Designing a minibinder against Hcp from Flavisolibacter ginsengisoli

The target is Hcp, a type VI secretion system effector from Flavisolibacter ginsengisoli.

Target sequence: MFMKRIIYLALFSAPLLFCFQSSGQSTDVLLRIDNIQGESLKAGHANEIDVFSYSNGISSCNQVSSGSTKTSTCKAIASELNFMISLDKSNVQLKNAITSGKIIPSADVTFITSGATPFVYYRIHLENINIVSVQESGSSERPIVSVSLAFSRIAWQYTMQDPNTVGPGEVSKGGWDFVGAKAFNYY

Starting binder, the first baseline: QNQDRLYAERKRRIAQQIARQLRRKLRNPEARRQNPQAYRQAQRRLRQIEQLLRQMERAQRQERRQQQ

Computed backbone of the complex, before any changes:
Amino acid sequence: MFMKRIIYLALFSAPLLFCFQSSGQSTDVLLRIDNIQGESLKAGHANEIDVFSYSNGISSCNQVSSGSTKTSTCKAIASELNFMISLDKSNVQLKNAITSGKIIPSADVTFITSGATPFVYYRIHLENINIVSVQESGSSERPIVSVSLAFSRIAWQYTMQDPNTVGPGEVSKGGWDFVGAKAFNYY
Amino acid sequence: QNQDRLYAERKRRIAQQIARQLRRKLRNPEARRQNPQAYRQAQRRLRQIEQLLRQMERAQRQERRQQQ
Repeated sequence: MFMKRIIYLALFSAPLLFCFQSSGQSTDVLLRIDNIQGESLKAGHANEIDVFSYSNGISSCNQVSSGSTKTSTCKAIASELNFMISLDKSNVQLKNAITSGKIIPSADVTFITSGATPFVYYRIHLENINIVSVQESGSSERPIVSVSLAFSRIAWQYTMQDPNTVGPGEVSKGGWDFVGAKAFNYY
Repeated sequence: QNQDRLYAERKRRIAQQIARQLRRKLRNPEARRQNPQAYRQAQRRLRQIEQLLRQMERAQRQERRQQQ
């Protein structure tokens, strides 16, 4: 009267079907600019500026010689940092800064995984900033705003997420002073 | 938890509004002619916003599964 315990075969296939699809995490991007407040409600980042799109680039020219050259004679050139944000209370302050040509001492961009255990995986620090462009547009909806920043110095910090603890792992950092053409060791 | 949900919902609504506005800009053939660089920038921005919306949808689905 002992049936074979074959009941477990269906259970082994079900977990494999449910485990294959999970990789969707979104990132919250927060912009903090000295003396310019936005309306973010992100915990730990209150009154920063919520960022919905970001882009930046750093380039150099290609220099090739017939001799063996260890370093390029080209200097690095930074593109502006470009942000897309929603209209908030920072907008007038950004417009005042661009129209007056104000130099802003510093700004930070923080990249945080969304969820119950937020994790800061990427940070950018900027110094000696001028607002290059503030462009707003809209029709029957709340305006959106595109902001471009130029800067003298930039630093980056990237933190790997430890796959076992889901906390911070190895840190990678660097920075550059474009005016002085030298390393900038902020982080 | 409720504040985190409200933050995420507000972010999603704003991202959707941005995507709609960028799509309207990109349907205007005069915009491409007058400023091709701004047009290419709008295309890149739209791709980034659409990616953000997809990531938020995936994260929301994962959250619902963990609450079952």

The structures described here, and the direction of every change in binding, were computed and have not been checked by measurement.

The first design carried four swaps together: R10L, K11M and Q21N on helix 1 of the binder, and R45K on helix 3. Given these four, the model would expect binding that is greatly diminished. In the baseline, R10 formed a salt bridge with target D50, and K11 formed one with target D28 while bonding to the backbone of T27 and lying against F52. Binder Q21 hydrogen-bonded to target S137, and R45 to target S53. The variant could not be placed reliably on the target, so its new contacts are unknown. A likely reason is that R10L and K11M removed two positive charges facing target acids, though the swaps were not separated. The baseline stayed as it was.

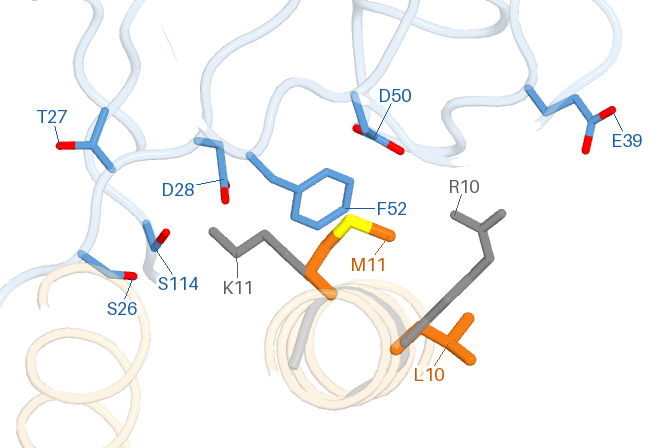
R10L and K11M laid onto the earlier design's pose, with old side chains in gray, new ones in orange and target residues, including D28, D50 and F52, in blue. Only one of the repeated predictions is pictured each time, with dashes for its possible hydrogen bonds; some don't hold up in repeat predictions, and the text doesn't count them.

The next design paired K11L on helix 1 with R58Q on helix 3. Against the target, the pair was predicted to make for a much worse binder. K11 had the salt bridge to target D28 described above, whereas R58 only came near target G24. No trustworthy placement was found for this variant either. Leucine is close to lysine in bulk but has no charge, so the loss of the partner for D28 probably mattered more than the change at 58, although the pair leaves that unproven. The baseline was kept.

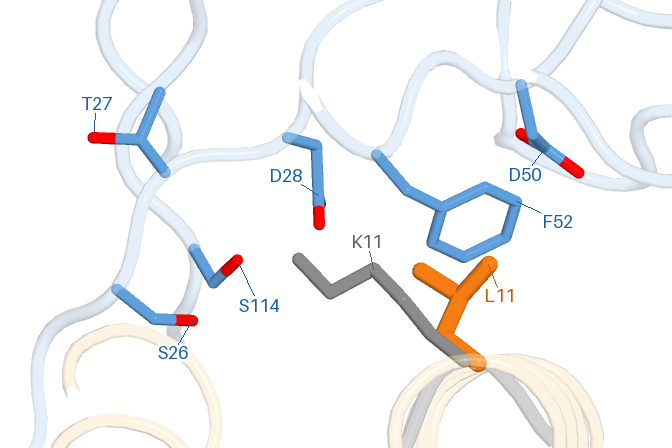
K11L beside target residues T27, D28, D50 and F52.

R45K was then made alone, on helix 3. Introducing it into the binder was predicted to leave affinity for the target about unchanged. R45 had hydrogen-bonded to target S53 and rested against S53 and M84. K45 kept only the contact with M84, and the neighboring binder residue L22 lost its own contact with M84. The positive charge was retained, and the hydrogen bond to S53 was perhaps worth little to begin with. The baseline still carried R45.

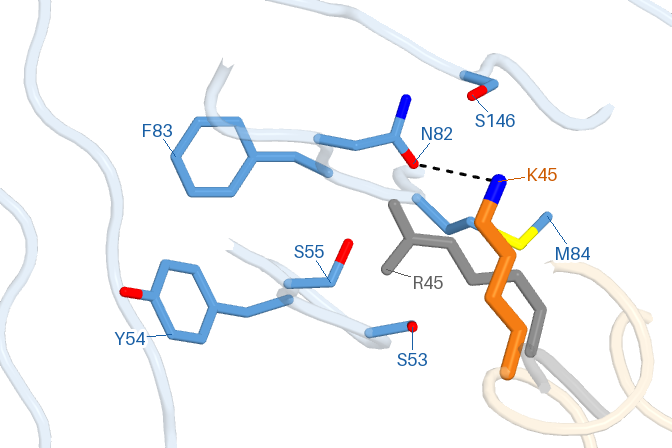
R45K beside target residues S53, F83, M84 and S146.

The same position was swapped again, this time as R45Q. It is the R45Q variant whose binding was assessed here, and that binding was predicted to be stronger than that of the baseline. Q45 gave up the hydrogen bond to target S53 but still lay against both S53 and M84. Glutamine is polar without being charged, and a neutral side chain may simply sit more comfortably beside the methionine. R45Q was carried forward into the baseline.

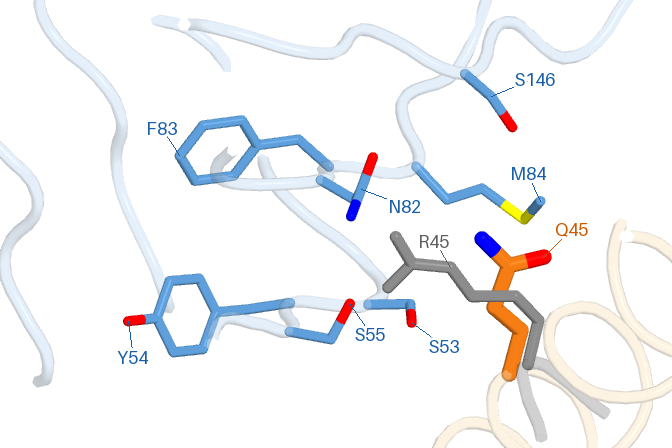
R45Q beside target residues S53, F83, M84 and S146.

A15L changed a small residue on helix 1 into a larger one. It seems from the prediction that the A15L variant would bind the target far less strongly than the baseline. A15 sat close to target F52 without making much contact. With leucine there, the complex could no longer be modelled with confidence. The added bulk may have had no room between the helix and the target, but no new contacts were available to confirm this. Alanine stayed.

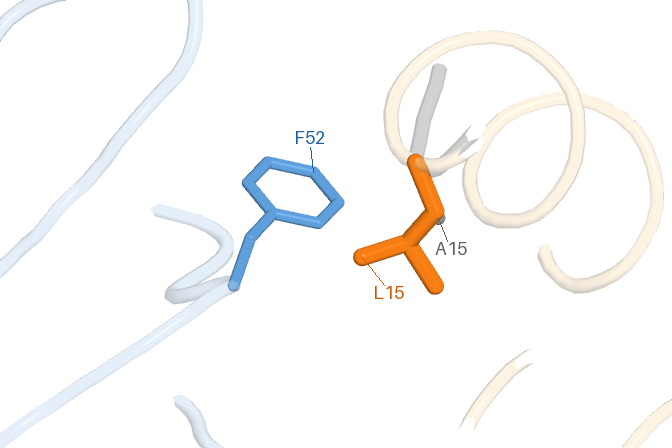
A15L beside target residue F52.

Four helix 3 swaps came next as one design: Q45M, L52A, E57R and A59L. Given this set, the model would expect binding that is about unaltered. M45 kept the contacts with target S53 and M84 and added N82 and F83. A52 lost the slight contacts L52 had made with target T27 and F52, and position 57 touched nothing before or after. At 59, a hydrogen bond between the binder's backbone and that of target G24 gave way to leucine side-chain packing on G24, Q25 and S26. Gains and losses may have cancelled, since greasy contacts were added in some places and lost in another. None of the four was carried forward.

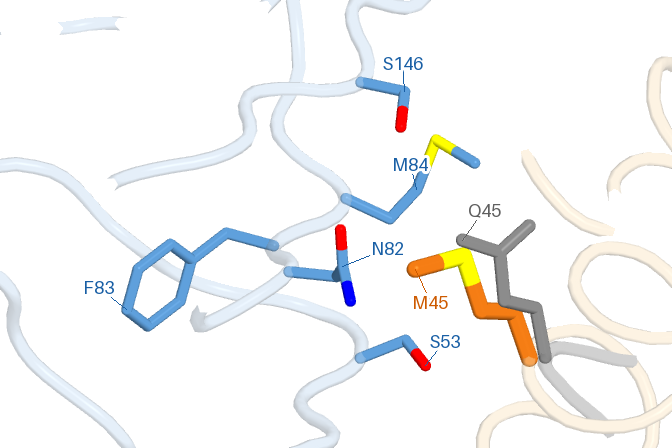
Q45M beside target residues S53, N82, F83, M84 and S146.

The following design combined Y7Q, R10Q and Q17H on helix 1 with L52Y on helix 3. Against the target, this combination was predicted to make for a much worse binder. Y7 had packed on target L41, K42 and D50 and hydrogen-bonded to D50, while R10 had its salt bridge to the same aspartate. Q17 had lain against target E141 and R142. The variant found no dependable placement. Y7Q removed an aromatic ring and R10Q a positive charge, both next to D50, which is a plausible cause, but the four swaps cannot be told apart. The baseline did not change.

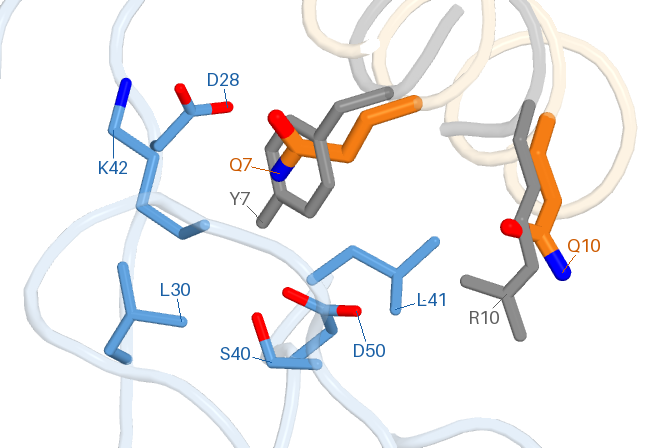
Y7Q and R10Q beside target residues D28, L41, K42 and D50.

I18M was a single swap in the middle of helix 1. Introducing it into the binder was predicted to increase affinity for the target. I18 had packed on target F52, M84 and I144. M18 kept F52 and I144 and reached I85 and S86, while binder I49 took up contact with M84. Binder Q21 gained a contact with target E141, and Q17 lost its hydrogen bond to the backbone of R142. Methionine is longer and more flexible than isoleucine, which probably helped it follow this largely hydrophobic patch. I18M joined the baseline.

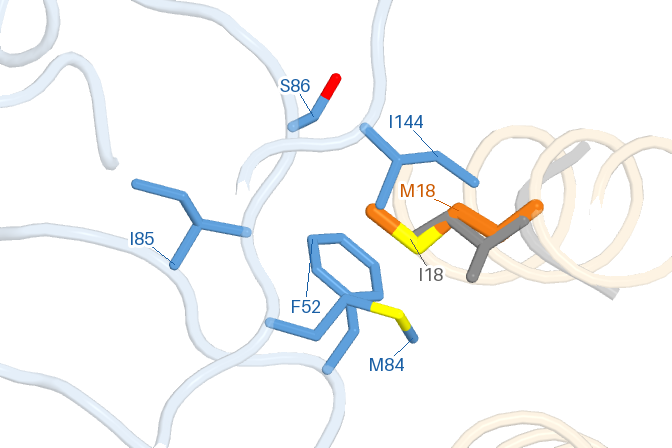
I18M beside target residues F52, M84, I85, S86 and I144.

A59E, on helix 3, was tried alone. It is the A59E variant whose binding was assessed here, and that binding was predicted to be on par with that of the baseline. A59 had only come near target G24 and S26. E59 packed on Q25 and S26 and hydrogen-bonded to S26, through both its side chain and its backbone, and binder Q55 gained a contact with Q25. The extra contacts brought no predicted gain, perhaps because a charged group pays a price for giving up water. The baseline kept A59.

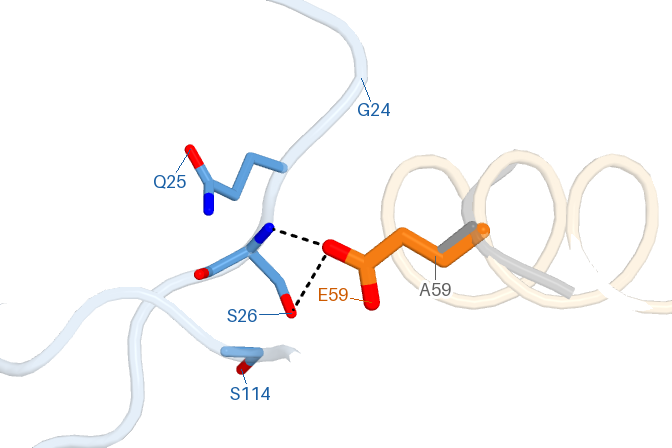
A59E, with the old binder laid onto the new pose, beside target residues G24, Q25, S26 and S114.

A59E then returned in company with Q1N, I49V and Q55E. It seems from the prediction that this four-swap variant would bind the target more strongly than the baseline. E59 now hydrogen-bonded to target S26 and S114 and to the backbone of G115. E55 packed on S26 just as Q55 had. V49 kept only loose contact with target F52 and M84, and residue 1 touched nothing in either design. The new hydrogen bonds from E59 are the clearest candidate for the gain, but A59E alone had not produced one, so the credit belongs to the group. All four swaps were carried forward.

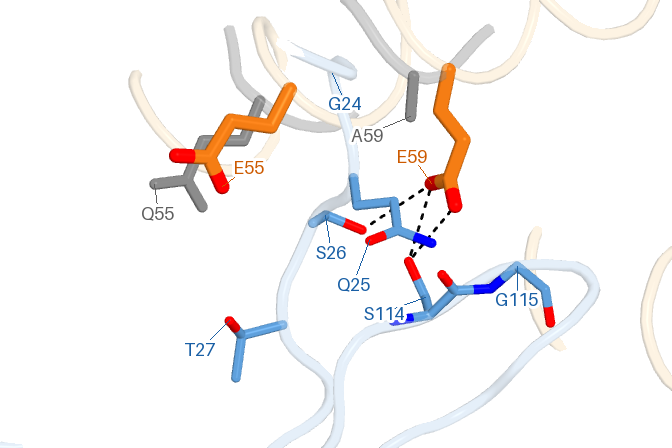
Q55E and A59E beside target residues Q25, S26, S114 and G115.

E59R reversed the charge at that position. Given E59R, the model would expect binding that is diminished. Of the contacts E59 had made, R59 kept only the packing on target S114. The hydrogen bonds to S26, S114 and the backbone of G115 were all gone. Arginine is longer and carries the opposite charge, so it was probably a poor substitute for glutamate in this cluster of small polar residues. The baseline kept E59.

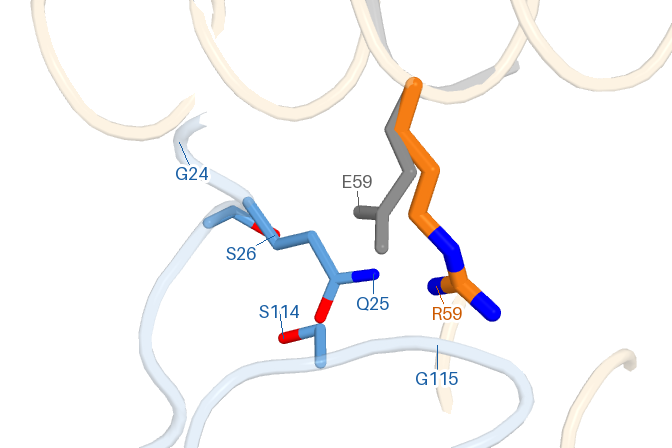
E59R beside target residues G24, Q25, S26, S114 and G115.

E55Q put the earlier glutamine back at position 55. Against the target, it was predicted to make for a binder that is about unchanged. Both side chains packed on target S26 and nothing else. They are nearly the same size and differ mainly in charge, so charge appears to matter little here. The baseline kept E55.

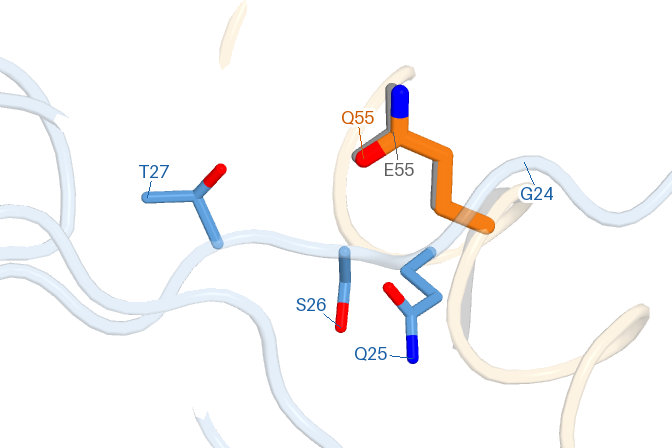
E55Q beside target residues G24, Q25, S26 and T27.

Y7I tested the tyrosine near the start of helix 1 by itself. Introducing it into the binder was predicted to decrease affinity for the target. Y7 had packed on target D28, L41, K42 and D50 and hydrogen-bonded to D50. I7 touched only L41, and binder K11 lost its hydrogen bond to the backbone of T27. Isoleucine has neither the ring nor the hydroxyl group, which likely explains the loss. Tyrosine remained in the baseline.

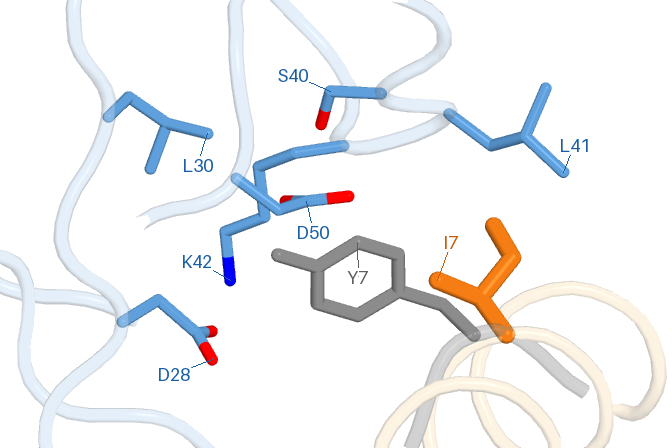
Y7I beside target residues D28, S40, L41, K42 and D50.

K11R on helix 1 was paired with R44E on helix 3. It is the K11R and R44E variant whose binding was assessed here, and that binding was predicted to be stronger than that of the baseline. R11 kept the salt bridge to target D28, the packing on F52 and the hydrogen bond to the backbone of T27, then added contact with D28 and a hydrogen bond to the backbone of V51. Residue 44 touched nothing before or after. Arginine keeps lysine's charge and can form more hydrogen bonds, so K11R is the likelier source of the gain, though R44E was never tested alone. Both were carried forward.

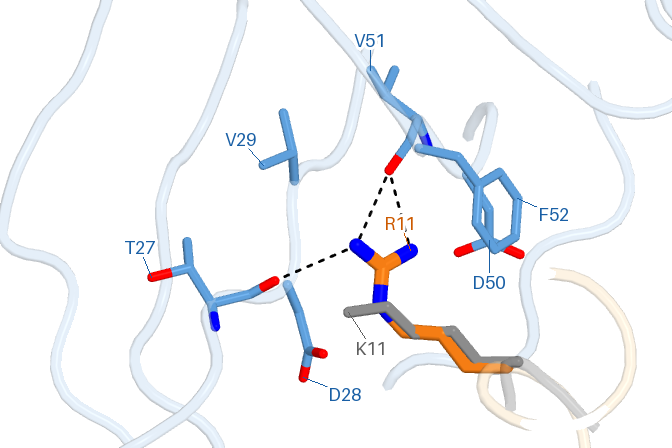
K11R beside target residues T27, D28, V51 and F52.

Q62S shortened a side chain near the end of helix 3. It seems from the prediction that the Q62S variant would bind the target about as strongly as the baseline. Both Q62 and S62 only came near target S23. With so little contact to lose, the smaller side chain probably had little effect. The baseline kept Q62.

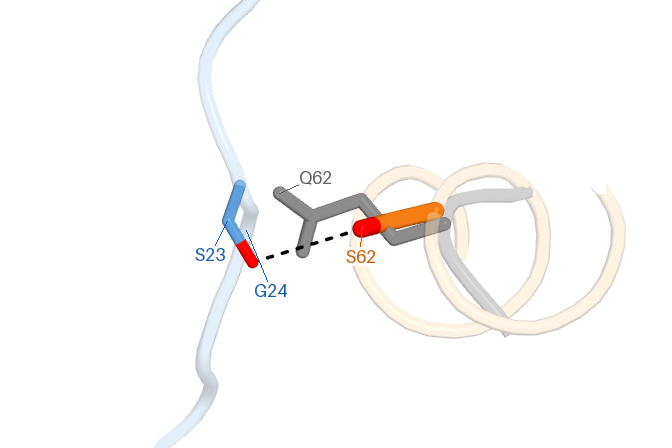
Q62S beside target residues S23 and G24.

The overall best was therefore the design carrying Q1N, K11R, I18M, R44E, R45Q, I49V, Q55E and A59E, predicted to bind far more strongly than the starting binder.

Final binder: NNQDRLYAERRRRIAQQMARQLRRKLRNPEARRQNPQAYRQAQEQLRQVEQLLREMEREQRQERRQQQ

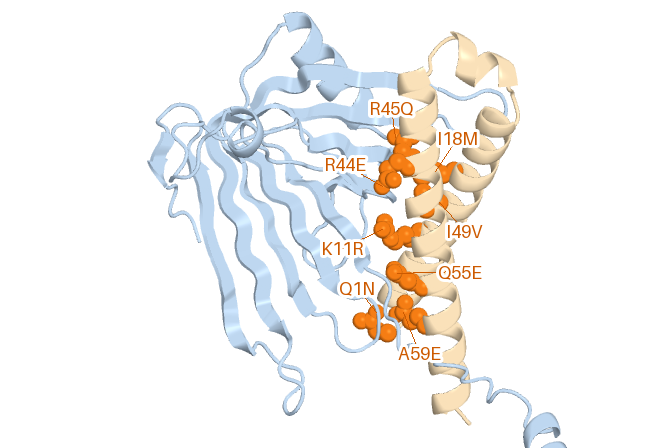
The whole final complex, with the target in pale blue, the binder in pale orange and the side chains that differ from the start as orange spheres.

What do the predictions favor against this target? On helix 1, they favor a tyrosine at 7, where it meets target L41, K42 and D50, and a positive charge at 11 to pair with D28, with arginine apparently better than lysine. R10 also pairs with D50, but it was replaced only alongside other swaps, so its own weight is uncertain. Around target F52, position 15 should stay small, while 18 suits a long, flexible, hydrophobic side chain such as methionine. R20 and R24 face E141, a sensible match of charges that was never tested. On helix 3, position 45 favors neutral glutamine beside M84 over arginine, and Q48, also untested, hydrogen-bonds to S53 and the backbone of Y54. Glutamate at 59 suits S26, S114 and G115 in the final setting, though it did not help when first added alone. Positions 55 and 62 tolerated the changes tried. The things to avoid are uncharged residues at 11, extra bulk at 15, loss of the tyrosine at 7 and a positive charge at 59.